# Designing a minibinder against a four helix bundle protein

The target was a four helix bundle protein from Bacteroidota.

Target sequence: MNIAEGSTGNCQAEFRKFVGYSLRSLAEVVTCLHKAKLRGYIDEETFQSSYKQAFDLMNSIAAFRNTLNPPSK

Starting binder sequence: MDEDKEEKKELKKELKRKLKKFDLDALKEILRRHADFYNSKNSDDDDDDDDDDDDGGKKLKKIQKVIKKAKKFRSKFKKILRKIEDDDD

This is the structural model for those sequences.
Amino acid sequence: MNIAEGSTGNCQAEFRKFVGYSLRSLAEVVTCLHKAKLRGYIDEETFQSSYKQAFDLMNSIAAFRNTLNPPSK
Amino acid sequence: MDEDKEEKKELKKELKRKLKKFDLDALKEILRRHADFYNSKNSDDDDDDDDDDDDGGKKLKKIQKVIKKAKKFRSKFKKILRKIEDDDD
């Protein structure tokens, strides 16, 4: 039994926490992009394109995070 | 007077800061370590596992998909930052 990295549960908990931080950071980026659109610094097409990519990424990260959380007992 | 220009400069600074907090390299490393752990536990030889249980292959594809989308988004975001910077002139 290898414990160089710790238990599997501990390793998955670290992955889950960091993935969650990434989701929060990404949401903050989206908020800033929305501010830029509202102030006219980027046009609607640019905002919608980046917004769609951000949402696709957020959904993929969230789905992956769910696979890191094995079913409880 | 120059309030619009200062607001734009502040927003650019905030966007750069938020993009830095979304660390693609750290995300890729975390995903790669997870893939290596799963691959080593599931694989008994190279990559010629049976299609008995394609759980390992599907998880690896999901990881690659997340990395691909994150790379695309970061590239798009950097282009947006450059566009805002060019409009300053």

All structures and effects on binding described here came from computation, not from experiment.

## Trial 1

The starting design served as the first template, the running best on which edits were made. It received Asp4Glu, Arg33Lys and His34Val. Binder His34 lay against target Phe15, Phe64 and Leu68, while Asp4 and Arg33 made only glancing contacts.

The modelled interaction got weaker, and the edits were dropped. Lys33 and Val34 both met target Phe15, but valine missed Phe64 and Leu68, which may have left this hydrophobic patch less well covered.

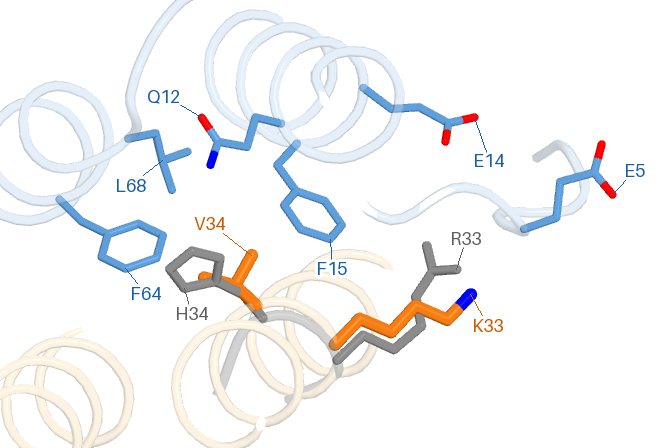
His34Val and Arg33Lys near target Phe15, Phe64 and Leu68, with old side chains gray, new ones orange and target residues blue. In every panel, a dashed line is a polar contact in that particular model; only those that persist from model to model count as bonds in the text.

## Trial 2

The edits were Leu19Val, Phe22Trp, Ala26Asp and Phe77Trp. The binder's loop residue Phe22 touched target Ser22, Ser25 and Leu57, Ala26 faced target Phe18, and Phe77 covered target Val29 and Leu33.

This set was predicted to impair binding and was discarded. Both tryptophans kept the old partners, but Val19 and Asp26 had no lasting contact. A carboxylate probably suited target Phe18 poorly, and the larger rings may have displaced their neighbours.

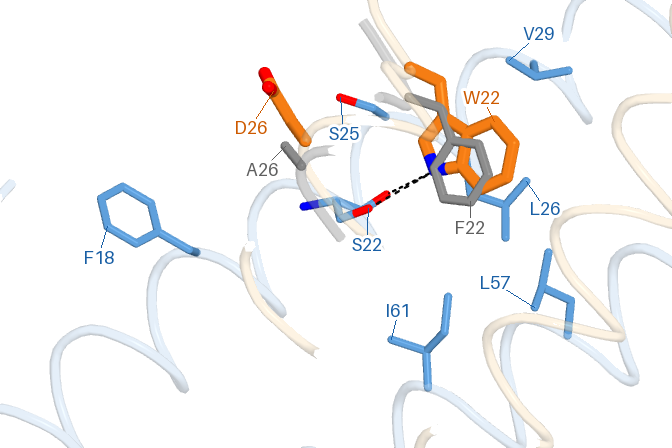
Phe22Trp and Ala26Asp with target Phe18, Ser22, Ser25, Leu26 and Leu57.

## Trial 3

Lys18Arg, Lys59Leu and Val66Phe came together. Binder Lys18 formed a salt bridge with target Glu28, Lys59 grazed target Thr67, and Val66 rested on target Ser60 and Ile61.

By the model, the variant was far less likely to bind, so the template stood. No reliable complex emerged. Crowding by the ring at binder position 66 was plausible, but there were no contacts to confirm it.

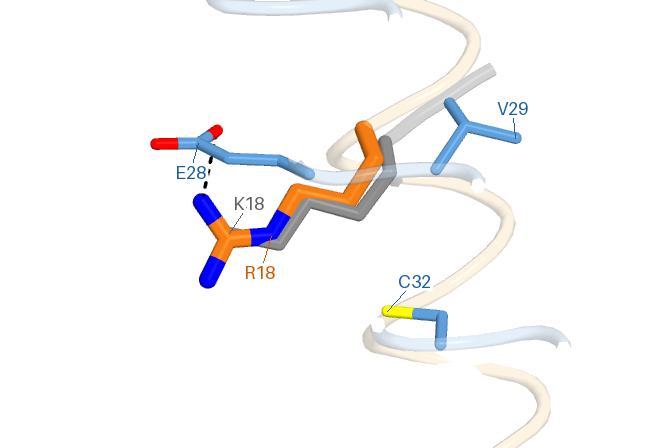
Lys18Arg beside target Glu28, Val29 and Cys32.

## Trial 4

This trial combined Lys8Leu, Lys21Thr, His34Phe and Ile80Ser. Binder Lys8 touched target Tyr41, Lys21 paired with target Glu28, His34 covered the patch around target Phe15, and Ile80 met target Leu33 and Thr46.

The modelled interaction became much weaker, and nothing was kept. The binder could not be placed with confidence. Giving up both a salt bridge and a hydrophobic contact may have contributed, though no single edit could be blamed.

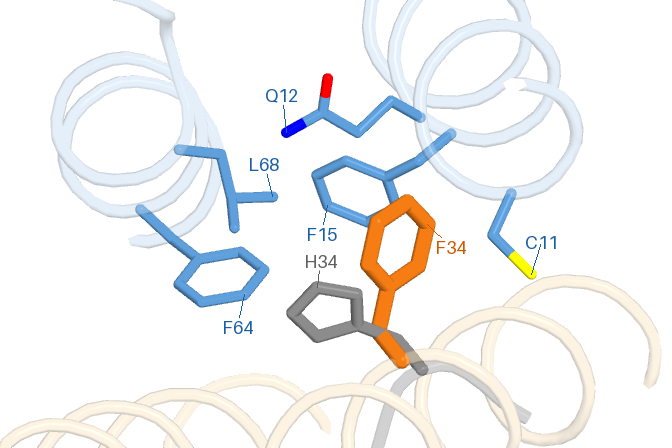
His34Phe with target Phe15, Phe64 and Leu68.

## Trial 5

Next came Leu11Pro, Leu27Gly and Asp87Glu. Leu11, in the binder's first helix, sat against target Lys35, Ala36 and Tyr41; the other two only skimmed the target.

Predicted binding was about the same, and the template stayed. Pro11 scarcely reached target Tyr41, but the binder shifted, bringing its Lys12 and Leu15 onto that ring. This may have offset the losses, which included the salt bridge from Lys18 to target Glu28.

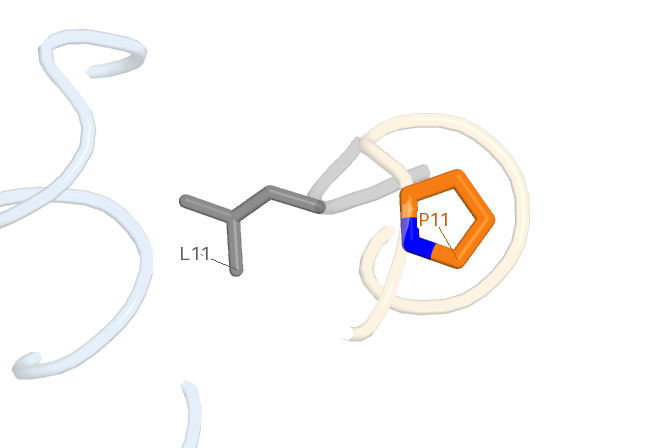
Leu11Pro, with the old binder laid onto the new pose and no target residue near enough to draw.

## Trial 6

The binder received Asp4Gly, Phe73Leu and Phe77Leu. In its third helix, Phe73 spanned target Leu26, Val29, Gln53, Ala54 and Leu57, while Phe77 lay on target Val29 and Leu33.

The modelled interaction hardly changed, and the edits were not adopted. Leu77 kept the old partners, Leu73 lost target Leu26 and Val29, and the Gly4 backbone hydrogen-bonded to target Tyr41. Neither ring seemed essential when a hydrophobic side chain replaced it.

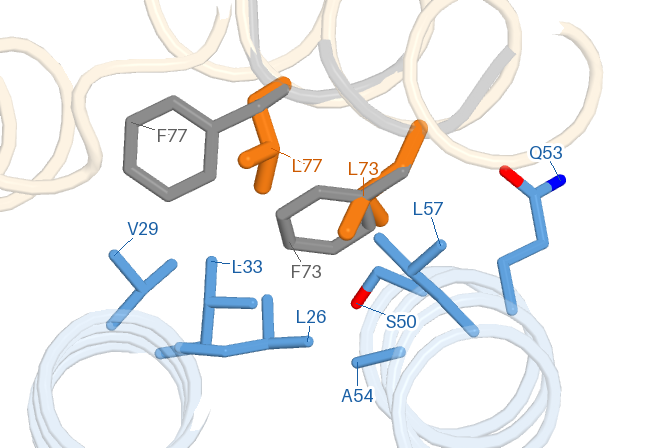
Phe73Leu and Phe77Leu facing target Leu26, Val29, Leu33 and Leu57.

## Trial 7

The edits were Leu11Phe, Phe37Trp and Val66Ile. Binder Leu11 touched target Lys35, Ala36 and Tyr41, Val66 touched target Ser60 and Ile61, and Phe37 had no stable partner.

The modelled interaction got stronger, making this the new template. Phe11 added target Arg39, Trp37 reached target Ser7, and Ile66 extended to target Phe64. The larger side chains probably filled spare room, although their contributions could not be separated.

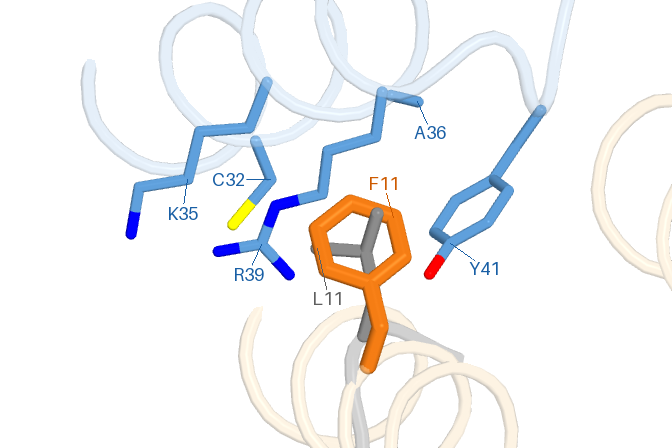
Leu11Phe among target Lys35, Ala36, Arg39 and Tyr41.

## Trial 8

Lys18Glu, Phe22His, Ile66Trp and Lys69Leu followed. Binder Lys18 and Lys69 formed salt bridges with target Glu28 and Asp56, respectively. Phe22 touched target Ser25, Leu26 and Leu57, and Ile66 touched target Ser60, Ile61 and Phe64.

The combination was predicted to impair binding severely and was rejected. With no dependable pose, the cause remained uncertain. Removing positive charges opposite acidic residues was a likely cost, as was the bulk of tryptophan.

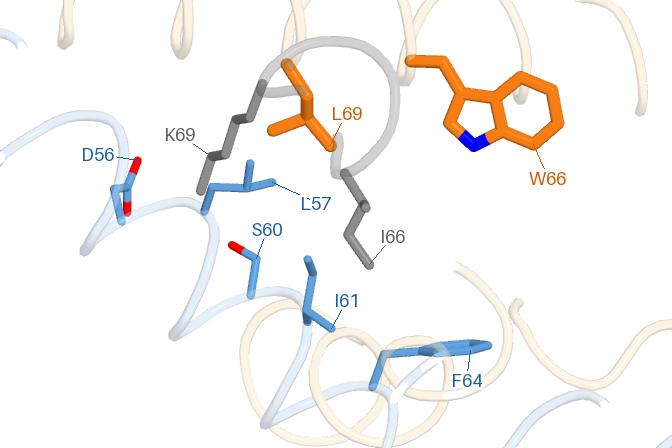
Ile66Trp and Lys69Leu near target Asp56, Ser60, Ile61 and Phe64, with the variant laid onto the earlier pose.

## Trial 9

This trial introduced Leu15Phe, Lys59Gln and Phe77Met. Binder Leu15 lay on target Cys32, Lys59 brushed target Thr67, and Phe77 covered target Val29 and Leu33.

The variant was more likely to bind, by the model, and became the template. The new residues largely kept the old partners, while binder Glu7 gained a salt bridge to target Arg39 and Phe73 regained target Leu57, lost in trial 7. Flexible methionine perhaps helped the helices settle, but its effect was not isolated.

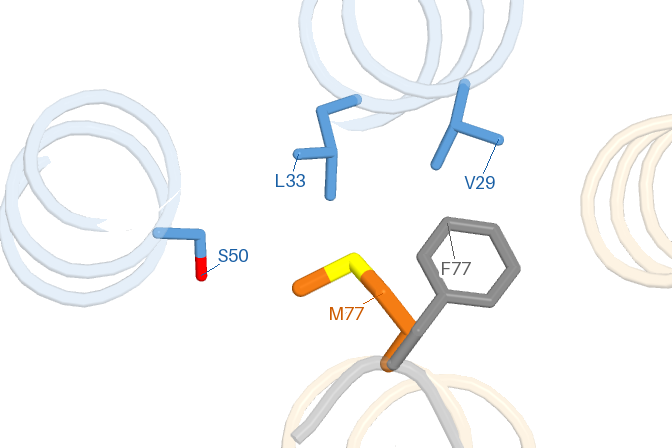
Phe77Met beside target Val29, Leu33 and Ser50.

## Trial 10

Glu7Ala, Lys8Ala, Lys62Met and Phe73Tyr were applied. Binder Glu7 paired with target Arg39, Lys8 touched target Tyr41, Lys62 grazed target Phe64 and Thr67, and Phe73 occupied the surface around target Val29 and Leu57.

Predicted binding held level, leaving the template unchanged. The Arg39 salt bridge disappeared and Tyr73 lost target Val29 and Leu33, whereas Met62 settled on target Ala63, Phe64 and Thr67. Gains and losses may have cancelled.

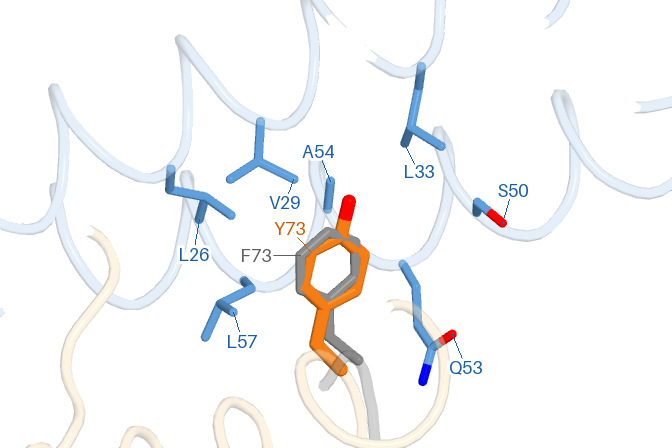
Phe73Tyr with target Leu26, Val29, Leu33, Gln53 and Leu57.

## Trial 11

The edits were Glu7Lys, Asp55Lys and Lys62Val. Binder Glu7 bridged to target Arg39, Asp55 had no lasting contact, and Lys62 lightly touched target Phe64 and Thr67.

By the model, binding was about as likely as before, and the template remained. Lys7 merely grazed target Arg39 and Tyr41, while Val62 leaned on target Phe64. The salt bridge appeared dispensable, as solvent-exposed charge pairs often are.

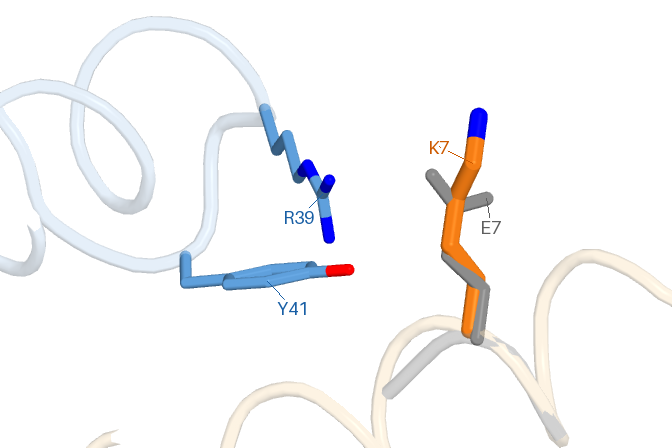
Glu7Lys near target Arg39 and Tyr41.

## Trial 12

Glu7Asp and Ala70Pro accompanied the reversal Met77Phe. Binder Glu7 paired with target Arg39, Ala70 touched target Leu57, and Met77 lay on target Val29 and Leu33.

The modelled interaction weakened, so the set was dropped. Asp7 made no salt bridge, and Phe77 kept methionine's partners. Pro70 lost contact, and nearby Ile66 came off target Ile61 and Phe64. Proline, which cannot donate a backbone hydrogen bond, may have distorted the binder's third helix.

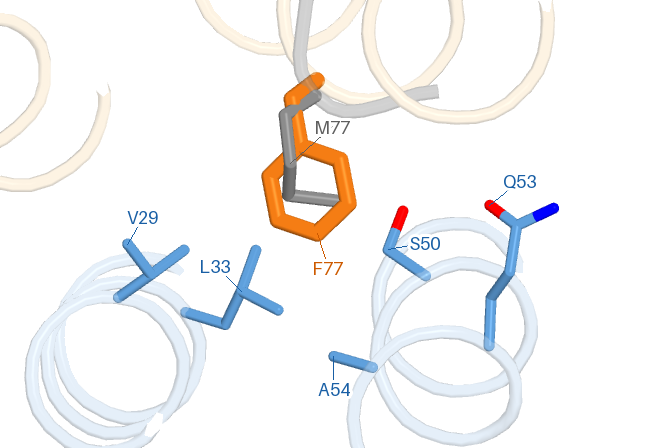
Met77Phe facing target Val29, Leu33 and Ser50.

## Trial 13

Glu7Asn, Glu14Ser and Ile66Val were combined. Binder Glu7 and Glu14 formed salt bridges with target Arg39 and Lys35, respectively, and Ile66 reached target Phe64.

Little change in binding was predicted, and the template was retained. Both bridges and that Phe64 contact were lost. Compensation possibly came from binder Arg33 pairing with the target's own Glu14, and Gln59 hydrogen-bonding to the backbone of target Thr67.

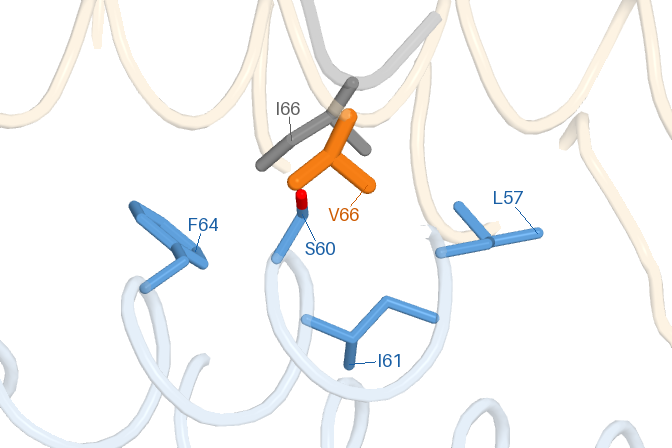
Ile66Val with target Ser60, Ile61 and Phe64.

## Trial 14

Phe11Leu, Glu14Lys and Lys18Pro all fell in the binder's first helix. The old residues all touched target Cys32; Phe11 also met target Ala36 and Tyr41, Glu14 paired with target Lys35, and Lys18 lay against target Glu28.

These edits were predicted to impair binding and were not kept. Leu11 preserved the old contacts, but Lys14 put positive charge beside target Lys35, and binder Lys21 lost its bridge to target Glu28. Repulsion and a proline-strained helix were both plausible causes.

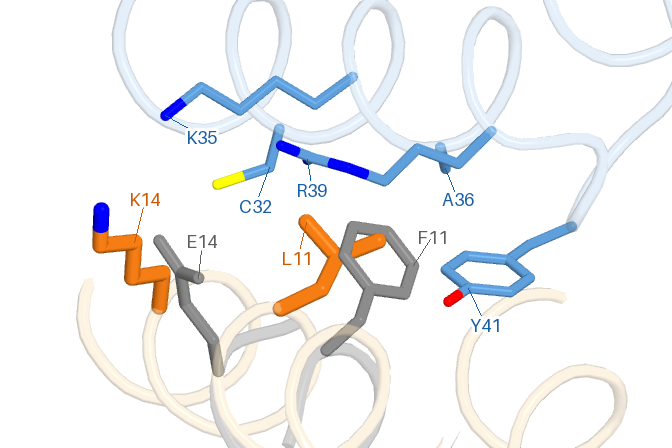
Phe11Leu and Glu14Lys near target Cys32, Lys35, Ala36 and Tyr41.

## Trial 15

The binder received Glu6Arg, Glu7Lys, Asp55Lys and Ile63Leu. Its Glu6 and Asp55 lacked stable partners, Glu7 paired with target Arg39, and Ile63 touched target Phe64.

Binding was predicted to improve, and this became the template. Leu63 stayed on target Phe64, the Arg39 bridge was lost, and binder Gln59 gained a hydrogen bond to the backbone of target Thr67. Trial 11 had shared Glu7Lys and Asp55Lys without benefit, suggesting a role for Glu6Arg or Ile63Leu, but the contacts gave no clear explanation.

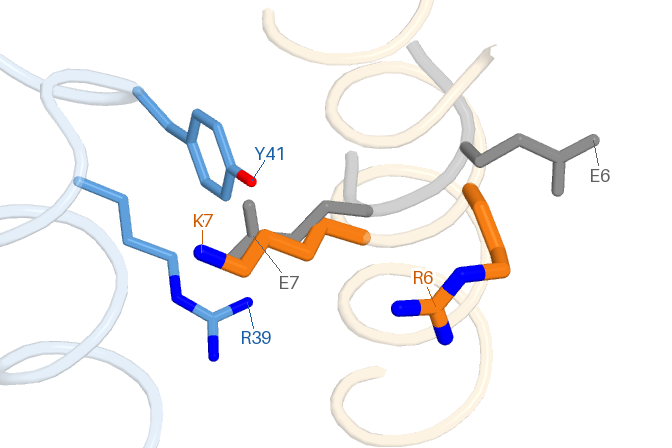
Glu7Lys and Glu6Arg with target Arg39 and Tyr41.

## Trial 16

The edits were Glu14Ala, Leu19Val, Phe22Gln and Lys76Leu. Binder Glu14 paired with target Lys35, Leu19 grazed target Val29, and Lys76 hydrogen-bonded to target Ser49. Phe22 spread over target Ser22, Ser25, Leu26, Leu57 and Ile61.

The model made this variant less likely to bind, so the template stood. Gln22 retained only target Ser25, and both the salt bridge and the hydrogen bond vanished. Since losing binder Glu14 had been tolerated in trial 13, the missing ring or hydrogen bond probably mattered more.

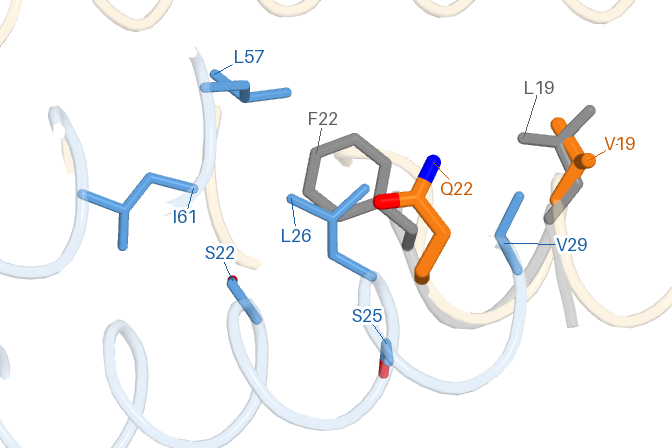
Phe22Gln and Leu19Val beside target Ser25, Leu26, Val29 and Leu57.

## Trial 17

Lys8Leu, His34Leu and Ala70Gly came together. Binder Lys8 touched target Tyr41, His34 by now rested only on target Phe15, and Ala70 met target Leu57.

The modelled interaction grew stronger, and the edits were kept. Both leucines held the same aromatic partners, while Gly70 scarcely reached target Leu57. No added contact explained the gain, though nonpolar side chains may have suited those rings better.

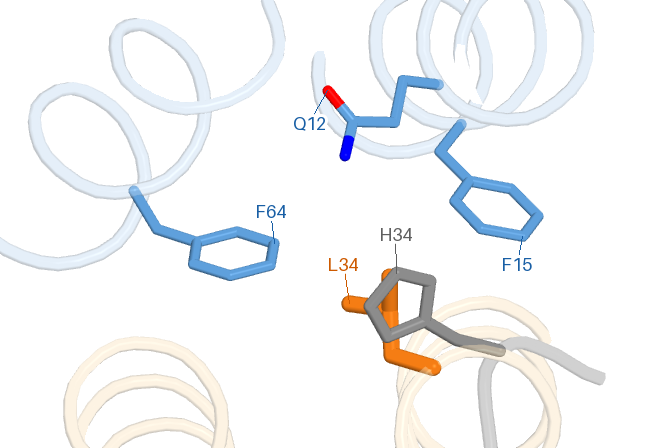
His34Leu with target Gln12, Phe15 and Phe64.

## What the target wants from a binder

Trial 17 gave the best design, predicted to bind far better than the start. It carried the edits of trials 7, 9, 15 and 17.

Final sequence: MDEDKRKLKEFKKEFKRKLKKFDLDALKEILRRLADWYNSKNSDDDDDDDDDDDKGGKQLKKLQKIIKKGKKFRSKMKKILRKIEDDDD

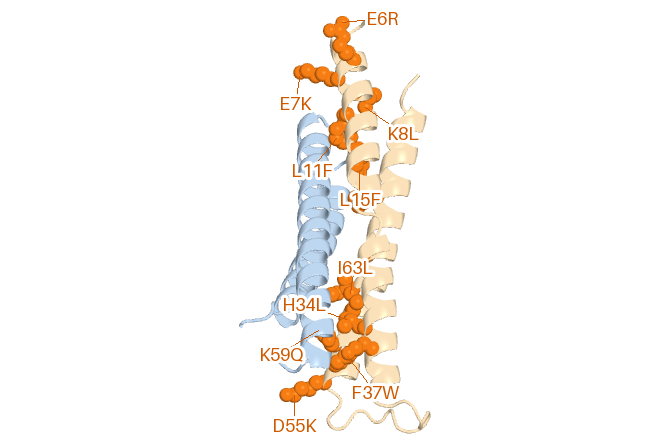
The final complex, with the target pale blue, the binder pale orange and side chains that differ from the start as orange spheres.

The predictions favored broad hydrophobic coverage of the target's helices. At the centre, binder Phe22, Phe73 and Met77 covered target Leu26, Val29, Leu33 and Leu57, with leucine tolerated at positions 73 and 77. On one side, binder Leu8, Phe11 and Phe15 covered target Cys32, Ala36 and Tyr41. On the other, aliphatic side chains suited the target's rings: Ile30 and Leu34 on target Phe15, and Leu63 and Ile66 on target Phe64. Binder Trp37 extended the interface to target Thr8.

Around this core, the favored design matched charges: binder Lys18 and Lys21 with target Glu28, Lys69 with target Asp56, and the more replaceable Glu14 with target Lys35. Binder Gln59 and Lys76 supplied hydrogen bonds to target Thr67 and Ser49.

Because edits always came in groups, the cautions are inferences. The predictions argued against an aromatic ring at binder position 66, a polar replacement for Phe22, an acid at 26, like charges facing target Glu28 or Lys35, and proline at binder position 18 or 70.